# Reshaping a minibinder for a bacterial DUF1311 protein

The surface this binder covered, on a bacterial DUF1311 domain-containing protein, had two neighbouring parts: a helical face rich in leucine, and a loop flanked by helices carrying charged and aromatic side chains. The binder was an 81-residue protein with three helices. Nothing here was measured, and every structure and outcome is a computed prediction.

Target sequence: MLFVLPGQGVGEEKGEKHPIDVWVDKCFDQAPQEYSLTQDLAILKCLAQAYEMWDKELNKVYKKLMQQLNRTEKKLLKDSQRKWLVYRDAEFKFIDTWQDLPGFDAAFLRYTRKIEIIRSRVSQLELYLRKDTEE

Starting binder: NDSDANKLFDSVLEAMFNLIDIVFDDDDDDDAVEAAESAAARVLSKIDEFKRKTKSPKAARTAAEMKRAARSLLDEFKKSR

Predicted starting complex, target first:
């Protein structure tokens, strides 16, 4: 079981913590610290915003990658991305339907799982980006 | 049916997020209390829809919790003015 929390050591090695993960950490830090319904709502609000930020990041990385690819590679990636969107929608429907009755704990789980699906795709696409030594 | 319940719950959360944004905005806008009251009314309406369409003891408890949260947010905001 994995609650994927931002900043779990991945970026510390080179000071490369993803800016979205940094933002989420700060958002969580600003939530009420006592265990309460207000804390639950603030945390869920942070996650809802993080979801939108990751969705935008996916589009940004995809566009950047497309600018680097040749004609054949663009066609293959475009097809891959369309099929991934179909998978994403199916998985999101499963997440929204599976087992749990509505509640704050269930929403936390659903939001984090959806975020991880998008984050994982961002990471996959980032591997294809040329990490040129512009220095 | 369970998919519908989560969609209705998420709709309640979106309305709650809007109320939270209004209540915790540092803007001293003269109509802030009226905006908060309107946002709270919308939250309560969506909670009633969620409860009515979901029809479970757990949904009723969750709805009651959310109503208490919305009313508490509004009451504390009005006291701070």
């Amino acid at each position: 079981m994995l609650f994927v929390l931002p900043g779990q050591g991945v970026g510390e090695e080179k000071g490369e913590k993803h800016p979205i993960d940094v933002w989420v950490d700060k958002c969580f830090d600003q939530a009420p610290q006592e265990y309460s319904l207000t804390q639950d709502l603030a945390i869920l609000k942070c996650l809802a915003q993080a979801y939108e930020m990751w969705d935008k990041e996916l589009n940004k990385v995809y566009k950047k990658l497309m600018q680097q690819l040749n004609r054949t590679e663009k066609k293959l990636l475009k097809d891959s991305q369309r099929k991934w969107l179909v998978y994403r929608d199916a998985e999101f429907k499963f997440i929204d339907t599976w087992q749990d009755l509505p509640g704050f704990d269930a929403a936390f789980l659903r939001y984090t799982r959806k975020i991880e699906i998008i984050r994982s795709r961002v990471s996959q696409l980032e591997l294809y980006l040329r990490k040129d030594t512009e220095e | 049916n369970d998919s519908d319940a989560n969609k209705l719950f998420d709709s309640v959360l979106e309305a709650m997020f809007n109320l939270i944004d209004i209540v915790f905005d540092d803007d001293d806008d003269d109509d802030a209390v009226e905006a908060a009251e309107s946002a709270a009314a919308r939250v309560l309406s969506k909670i009633d829809e969620f409860k009515r369409k979901t029809k479970s003891p757990k949904a009723a408890r969750t709805a009651a919790e959310m109503k208490r949260a919305a009313r508490s947010l509004l009451d504390e905001f009005k006291k701070s003015r």

The binder's first helix ran across both parts, from the target's L41, L44 and K45 to its D96, R110, Y111 and the loop around P102. The second helix reached P102, and the third reached L37, L101 and F104. Each design was made from, and compared with, the best so far, called the baseline. Substituted positions always belong to the binder.

## 1. Positions 9 and 13

The first design changed F to Y at position 9 and L to G at position 13. F9 had rested against the target's P102, G103, F104 and A107, and L13 against its L44.

The pair made predicted binding much weaker, and no reliable complex emerged. Tyrosine brings a hydroxyl into a nonpolar site, while glycine removes a side chain and loosens a helix; either could have been responsible.

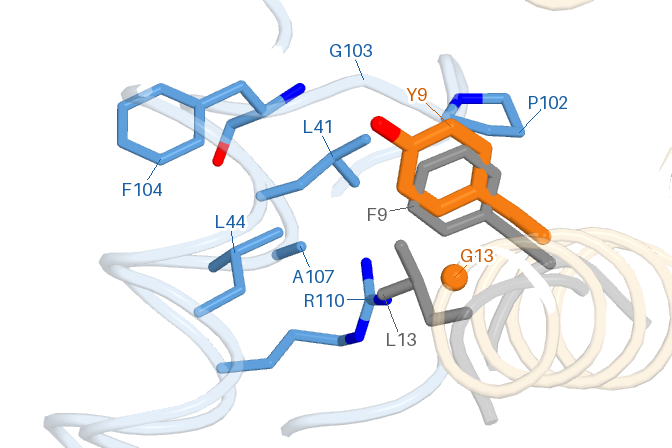
F9Y and L13G near the target's L44, P102 and F104, with old side chains in gray, new ones in orange and target residues in blue. Only one of the repeated predictions is pictured each time, with dashes for its possible hydrogen bonds; the discussion ignores those that don't recur across predictions.

## 2. Positions 66 and 69

Next came M to L at position 66 and A to H at position 69, both in the third helix. M66 had touched the target's F104, and A69 its L37.

This set was predicted to outperform the baseline by a wide margin, and it became the new baseline. L66 reached both L37 and F104, H69 stayed against L37, and the binder's N6 gained a hydrogen bond to the backbone of the target's Q99. Fuller coverage of L37 may have helped, though neither substitution was tested alone.

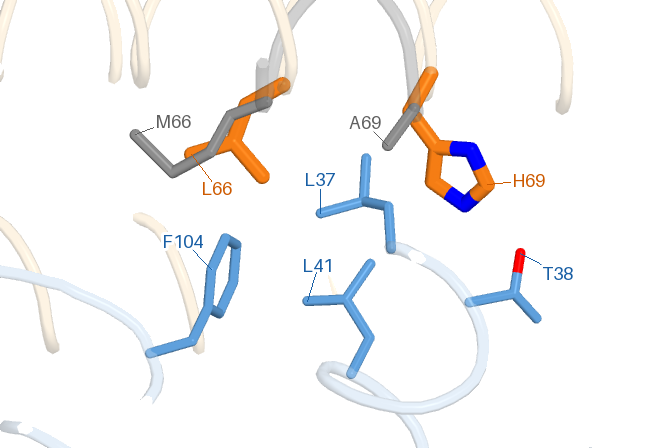
M66L and A69H beside the target's L37, L41 and F104.

## 3. Position 62

This design changed T to L at position 62, where threonine had made no lasting contact with the target.

With leucine installed, the protein was predicted to be a better binder, and L62 was carried forward. It lay against the target's F104. Leucine is longer than threonine, wholly nonpolar and more comfortable in a helix, which probably suited a site facing an aromatic ring.

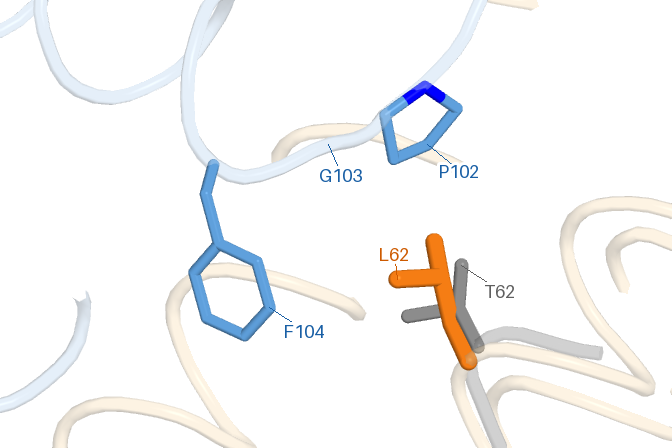
T62L beside the target's P102, G103 and F104.

## 4. Positions 2, 45 and 58

The substitutions were D to N at position 2, S to K at position 45 and K to Q at position 58. D2 had grazed the target's D96, T97, Q99 and D100, S45 had no persistent contact, and K58 had touched the target's L101.

The resulting binder was modelled as about as tight as the baseline, which stayed in place. N2 met T97 and hydrogen-bonded to the backbone of Q99, position 45 remained out of contact, and Q58 kept L101. An extra hydrogen bond at an exposed edge may be worth little, since water competes for it.

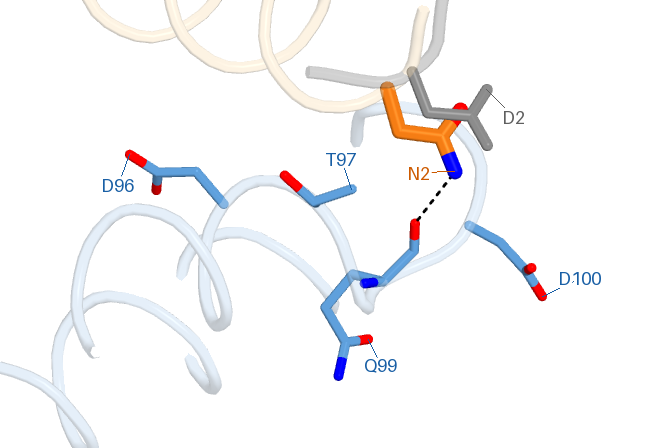
D2N near the target's D96, T97, Q99 and D100.

## 5. Positions 3 and 62

Consider S to V at position 3, with L to F at position 62. S3 had touched the target's T97, and L62 its F104.

Predicted affinity fell far below the baseline's. Yet V3 kept T97, F62 reached G103 as well as F104, and the binder's H69 gained a hydrogen bond to the target's T38. These contacts did not explain the loss, although a bulky ring or a branched valine might have strained the fit.

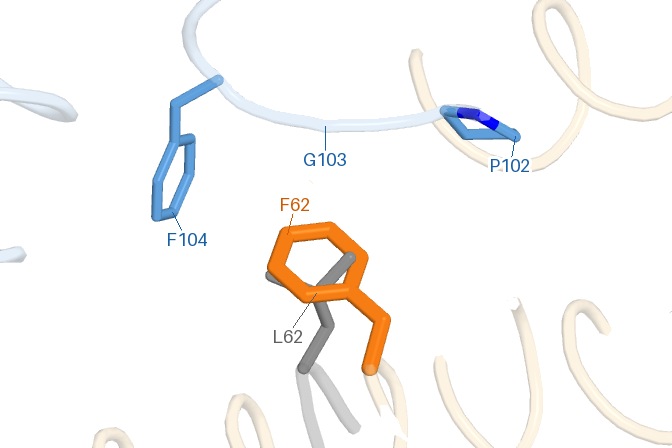
L62F beside the target's P102, G103 and F104.

## 6. Positions 3 and 17

Here S went to T at position 3, and F to N at position 17. S3 had sat by the target's T97, while F17 had spread over its L41, L44, K45 and A48.

The two made binding much weaker in the prediction, leaving no trustworthy placement of the binder. Small, polar asparagine seems a poor cover for that broad nonpolar patch, though T3 may have contributed.

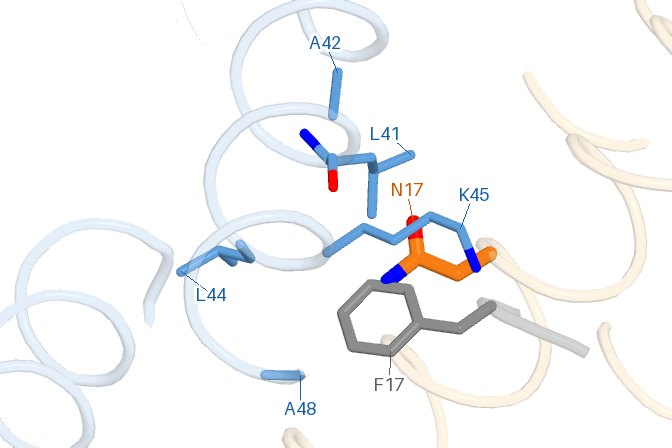
F17N among the target's L41, L44, K45 and A48.

## 7. Positions 3, 20 and 66

This design combined S to D at position 3, I to T at position 20 and L to Y at position 66. On the target, S3 had contacted T97, I20 had contacted L41 and K45, and L66 now leaned on L37.

The set was predicted to underperform the baseline badly. D3 let go of T97, and T20 only brushed L41. Y66 reached L37 and F104, but the binder's L62 lost F104. Thinner nonpolar coverage, crowding by tyrosine and a negative charge near the target's D96 were all plausible costs.

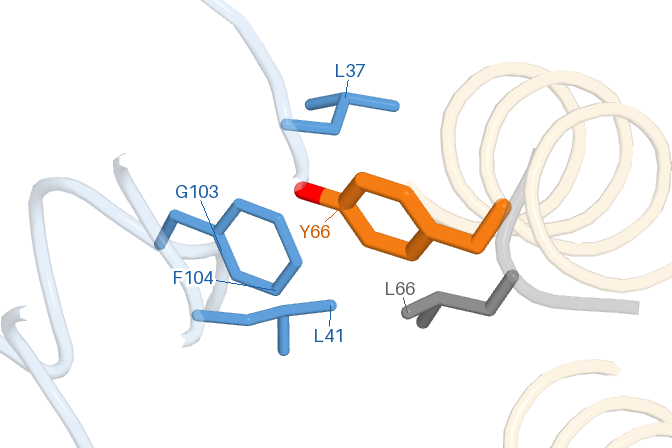
L66Y near the target's L37, L41 and F104.

## 8. Positions 5 and 62

The changes were A to M at position 5 and L to K at position 62. A5 had nestled against the target's P102, and L62 against its F104.

With both installed, the design was expected to be a far poorer binder. M5 made no lasting contact, and although K62 still reached F104, the binder's F9 no longer did. Methionine may have been too long for its place, and lysine put a charge beside a nonpolar ring.

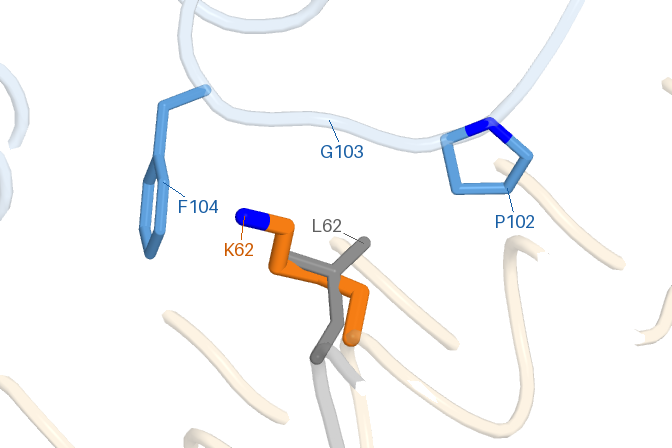
L62K beside the target's P102, G103 and F104.

## 9. Positions 2 and 9

This design paired D to S at position 2 with F to A at position 9. D2 had only skimmed the target, whereas F9 had lain along its P102, G103 and F104.

The result was modelled as a far looser binder than the baseline, with no dependable bound arrangement. Losing the ring that covered the loop was the likelier cause, though it was not isolated.

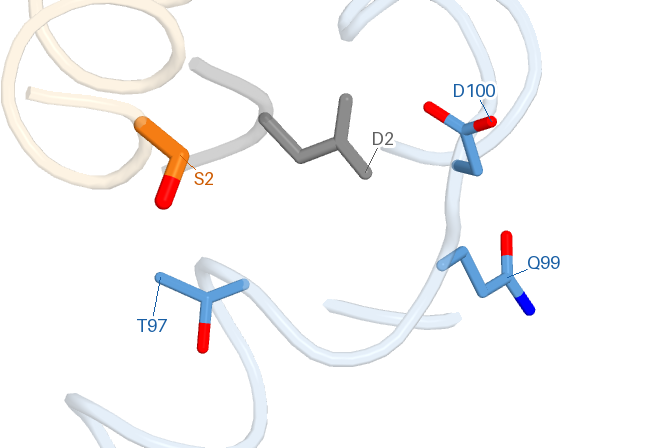
D2S near the target's T97, Q99 and D100.

## 10. Positions 2 and 13

Take D to Y at position 2, with L to W at position 13. D2 had been at the fringe of the interface, and L13 against the target's L44.

Predicted affinity dropped steeply. Y2 met the target's D100 and L101, and W13 reached L44, A48 and Y111. Meanwhile the binder's D10 lost its contact with Y111, hydrogen bond included. Tryptophan may have won its wider reach by displacing that neighbour.

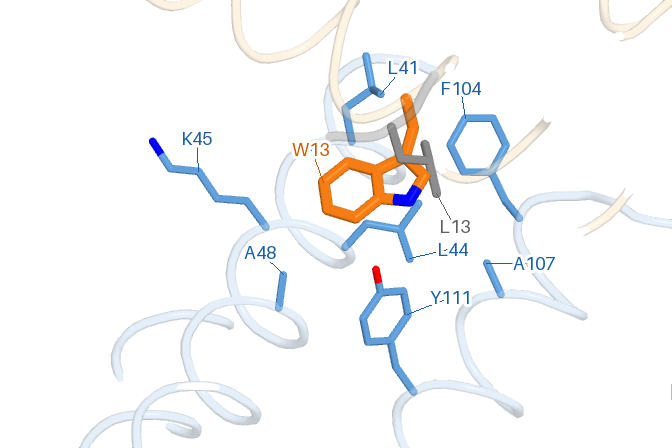
L13W among the target's L44, A48, F104 and Y111.

## 11. Positions 2 and 13

The same sites then took D to E at position 2 and L to F at position 13, again replacing a marginal contact and the leucine that met the target's L44.

These made predicted binding much weaker, and the complex could not be modelled with confidence. Since D to E is a mild change, suspicion fell on F13. Together with the glycine and tryptophan designs, this suggested a space sized for leucine, although each had carried a second substitution.

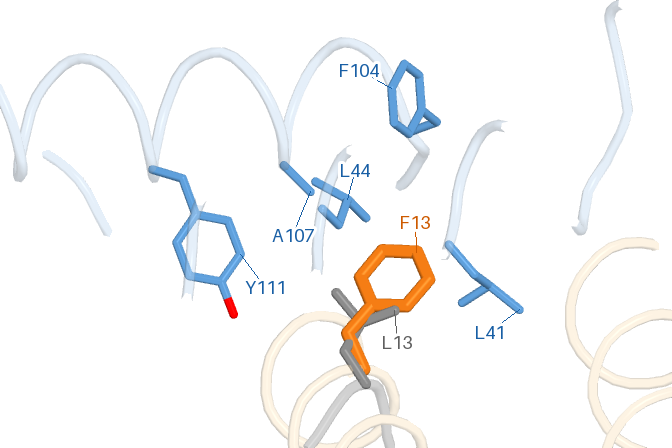
L13F near the target's L41, L44, F104 and Y111.

## 12. Position 50

The sole substitution was F to I at position 50, in the second helix, where the ring had touched the target's P102.

This design was predicted to fall far short of the baseline, and it gave no convincing complex. Aromatic rings sit well against proline, and isoleucine, branched close to the backbone, may have spoiled both that contact and the binder's own packing.

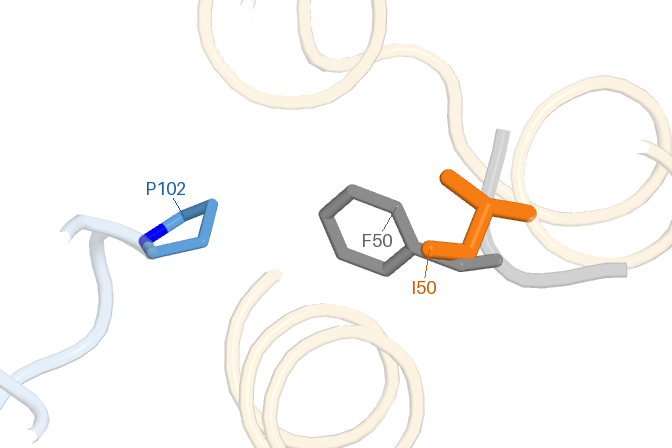
F50I beside the target's P102.

## 13. Positions 3, 24 and 47

This design changed S to A at position 3, F to E at position 24 and I to A at position 47. S3 had touched the target's T97; the other two had no regular contact.

With these installed, the protein was predicted to be a better binder, and all were carried into the new baseline. A3 met both D96 and T97, and the binder's L66 settled against the target's L41 and F104. E24 and A47 remained out of contact. Alanine may have steadied the first helix, or the other changes may have shifted how the helices sat together.

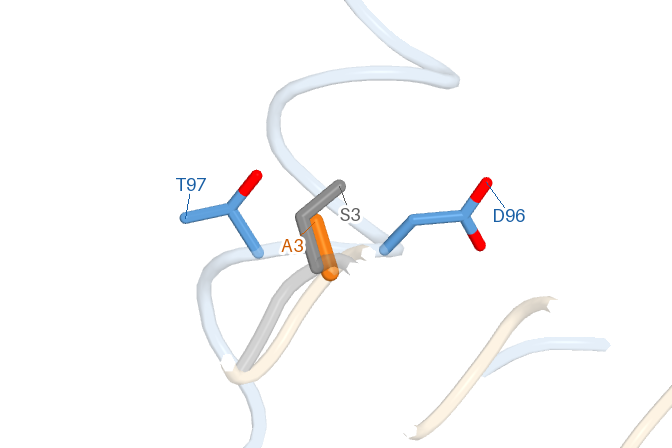
S3A beside the target's D96 and T97.

## 14. Position 69

Next was H to W at position 69. In this baseline, H69 had touched the target's L37 and L41.

The resulting binder was modelled as looser than the baseline. W69 kept L37 but lost L41, so the larger ring apparently could not settle where histidine had.

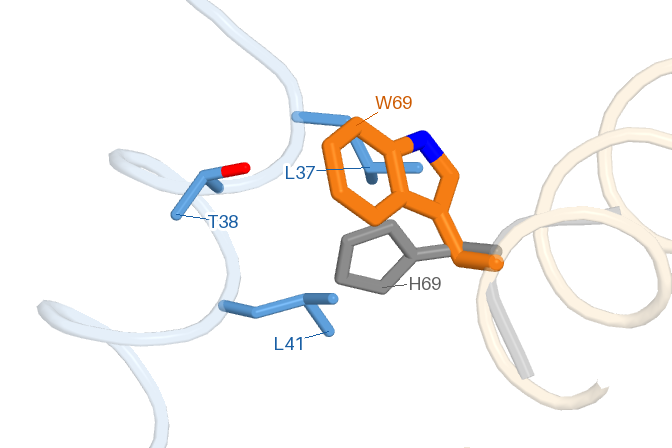
H69W near the target's L37, T38 and L41.

## 15. Positions 17 and 50

Consider F to Y at position 17 and F to W at position 50. F17 had covered the target's L41, L44, K45 and A48, and F50 its P102.

Predicted affinity was greatly reduced. Y17 hydrogen-bonded to the backbone of L41 and K45 but left A48. W50 held P102, while the binder's A5 and F9 both lost it, and its D10 lost the hydrogen bond to the target's Y111. The enlarged rings may have pushed the first helix out of place.

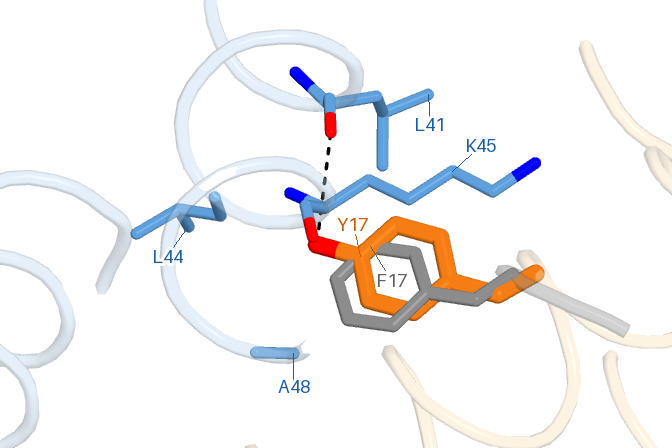
F17Y among the target's L41, L44, K45 and A48.

## 16. Position 5

This design changed only A to L at position 5, where alanine had touched the target's P102.

The substitution made predicted binding weaker. L5 had no sustained contact, and the binder's K58 lost a hydrogen bond to the backbone of P102. The target's Y111 also traded its hydrogen bond from the binder's D10 to its E14. As with methionine, the site probably lacked room for a larger side chain.

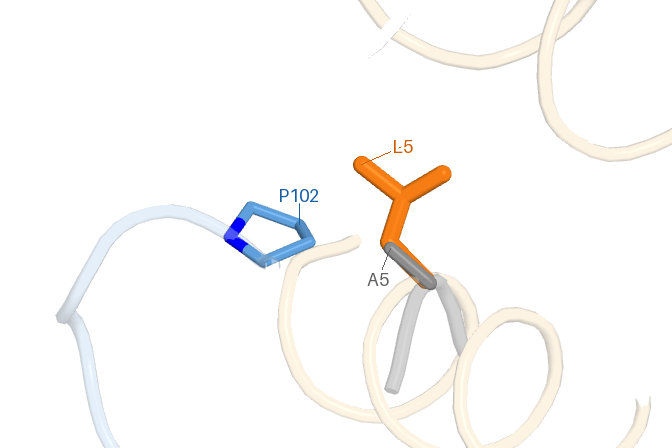
A5L beside the target's P102.

## 17. Positions 2, 7 and 50

The substitutions were D to Y at position 2, K to R at position 7 and F to E at position 50. D2 had lain against the target's similarly charged D100, K7 had grazed its D96, and F50 had touched its P102.

The set was predicted to underperform the baseline. Y2 stayed by D100 without the charge repulsion, R7 made no lasting contact, and E50 scarcely reached P102. Uncovering the proline probably cost something, but the contacts did not explain why this loss was milder than with isoleucine.

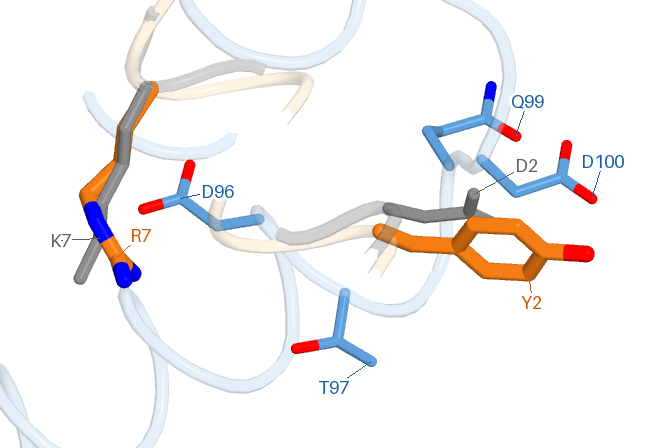
D2Y and K7R near the target's D96, T97, Q99 and D100.

## 18. Positions 5 and 17

Here A to L at position 5 was combined with F to Y at position 17. A5 had met the target's P102, and F17 its L41, L44, K45 and A48.

With both installed, the design was expected to be a far poorer binder. L5 again lost P102. Y17 kept the same partners as phenylalanine, but the binder's F9 lost F104 and its D10 lost the hydrogen bond to Y111. Because L5 alone had cost less, tyrosine seemed to add a penalty, perhaps from fitting a hydroxyl into a nonpolar patch.

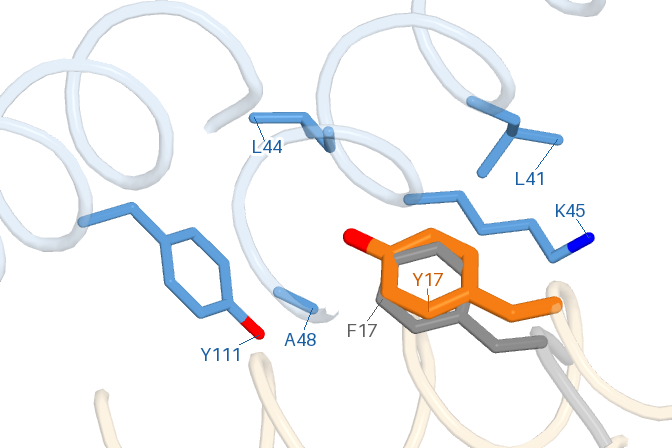
F17Y near the target's L41, L44, K45, A48 and Y111.

## The final design

Design 13 was the best overall, predicted to bind far better than the start through a confidently modelled interface. It carried S3A, F24E, I47A, T62L, M66L and A69H.

Final binder: NDADANKLFDSVLEAMFNLIDIVEDDDDDDDAVEAAESAAARVLSKADEFKRKTKSPKAARLAAELKRHARSLLDEFKKSR

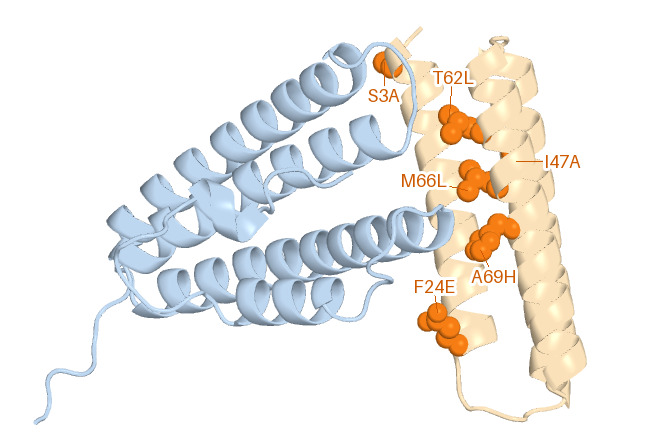
The final complex, with the target in pale blue, the binder in pale orange and side chains that differ from the start as orange spheres.

## What this target wants

The predictions favored closely fitted nonpolar side chains. At the target's loop, that meant phenylalanine at binder positions 9 and 50 and a small alanine at 5 around P102, with leucine at 62 against F104. On the target's helical face, they favored the binder's L13, F17, L66 and H69, alongside M16 and I20, covering L37, L41 and L44. Alanine suited position 3, beside the target's D96 and T97.

Polar contacts framed this core. The binder's D10 and D21 formed salt bridges with the target's R110 and K45, D10 hydrogen-bonded to Y111, and the binder's N6 and K58 bonded to the target's backbone. These were never tested singly, but several weaker predicted binders had lost the bond between D10 and Y111.

The predictions argued against extra bulk at position 5, tryptophan at 69 and isoleucine at 50. Less directly, they disfavored resizing positions 9 and 13, adding polarity at 17 and 20, and placing a ring or a charge at 62. They favored keeping the existing fit over reaching for more contacts.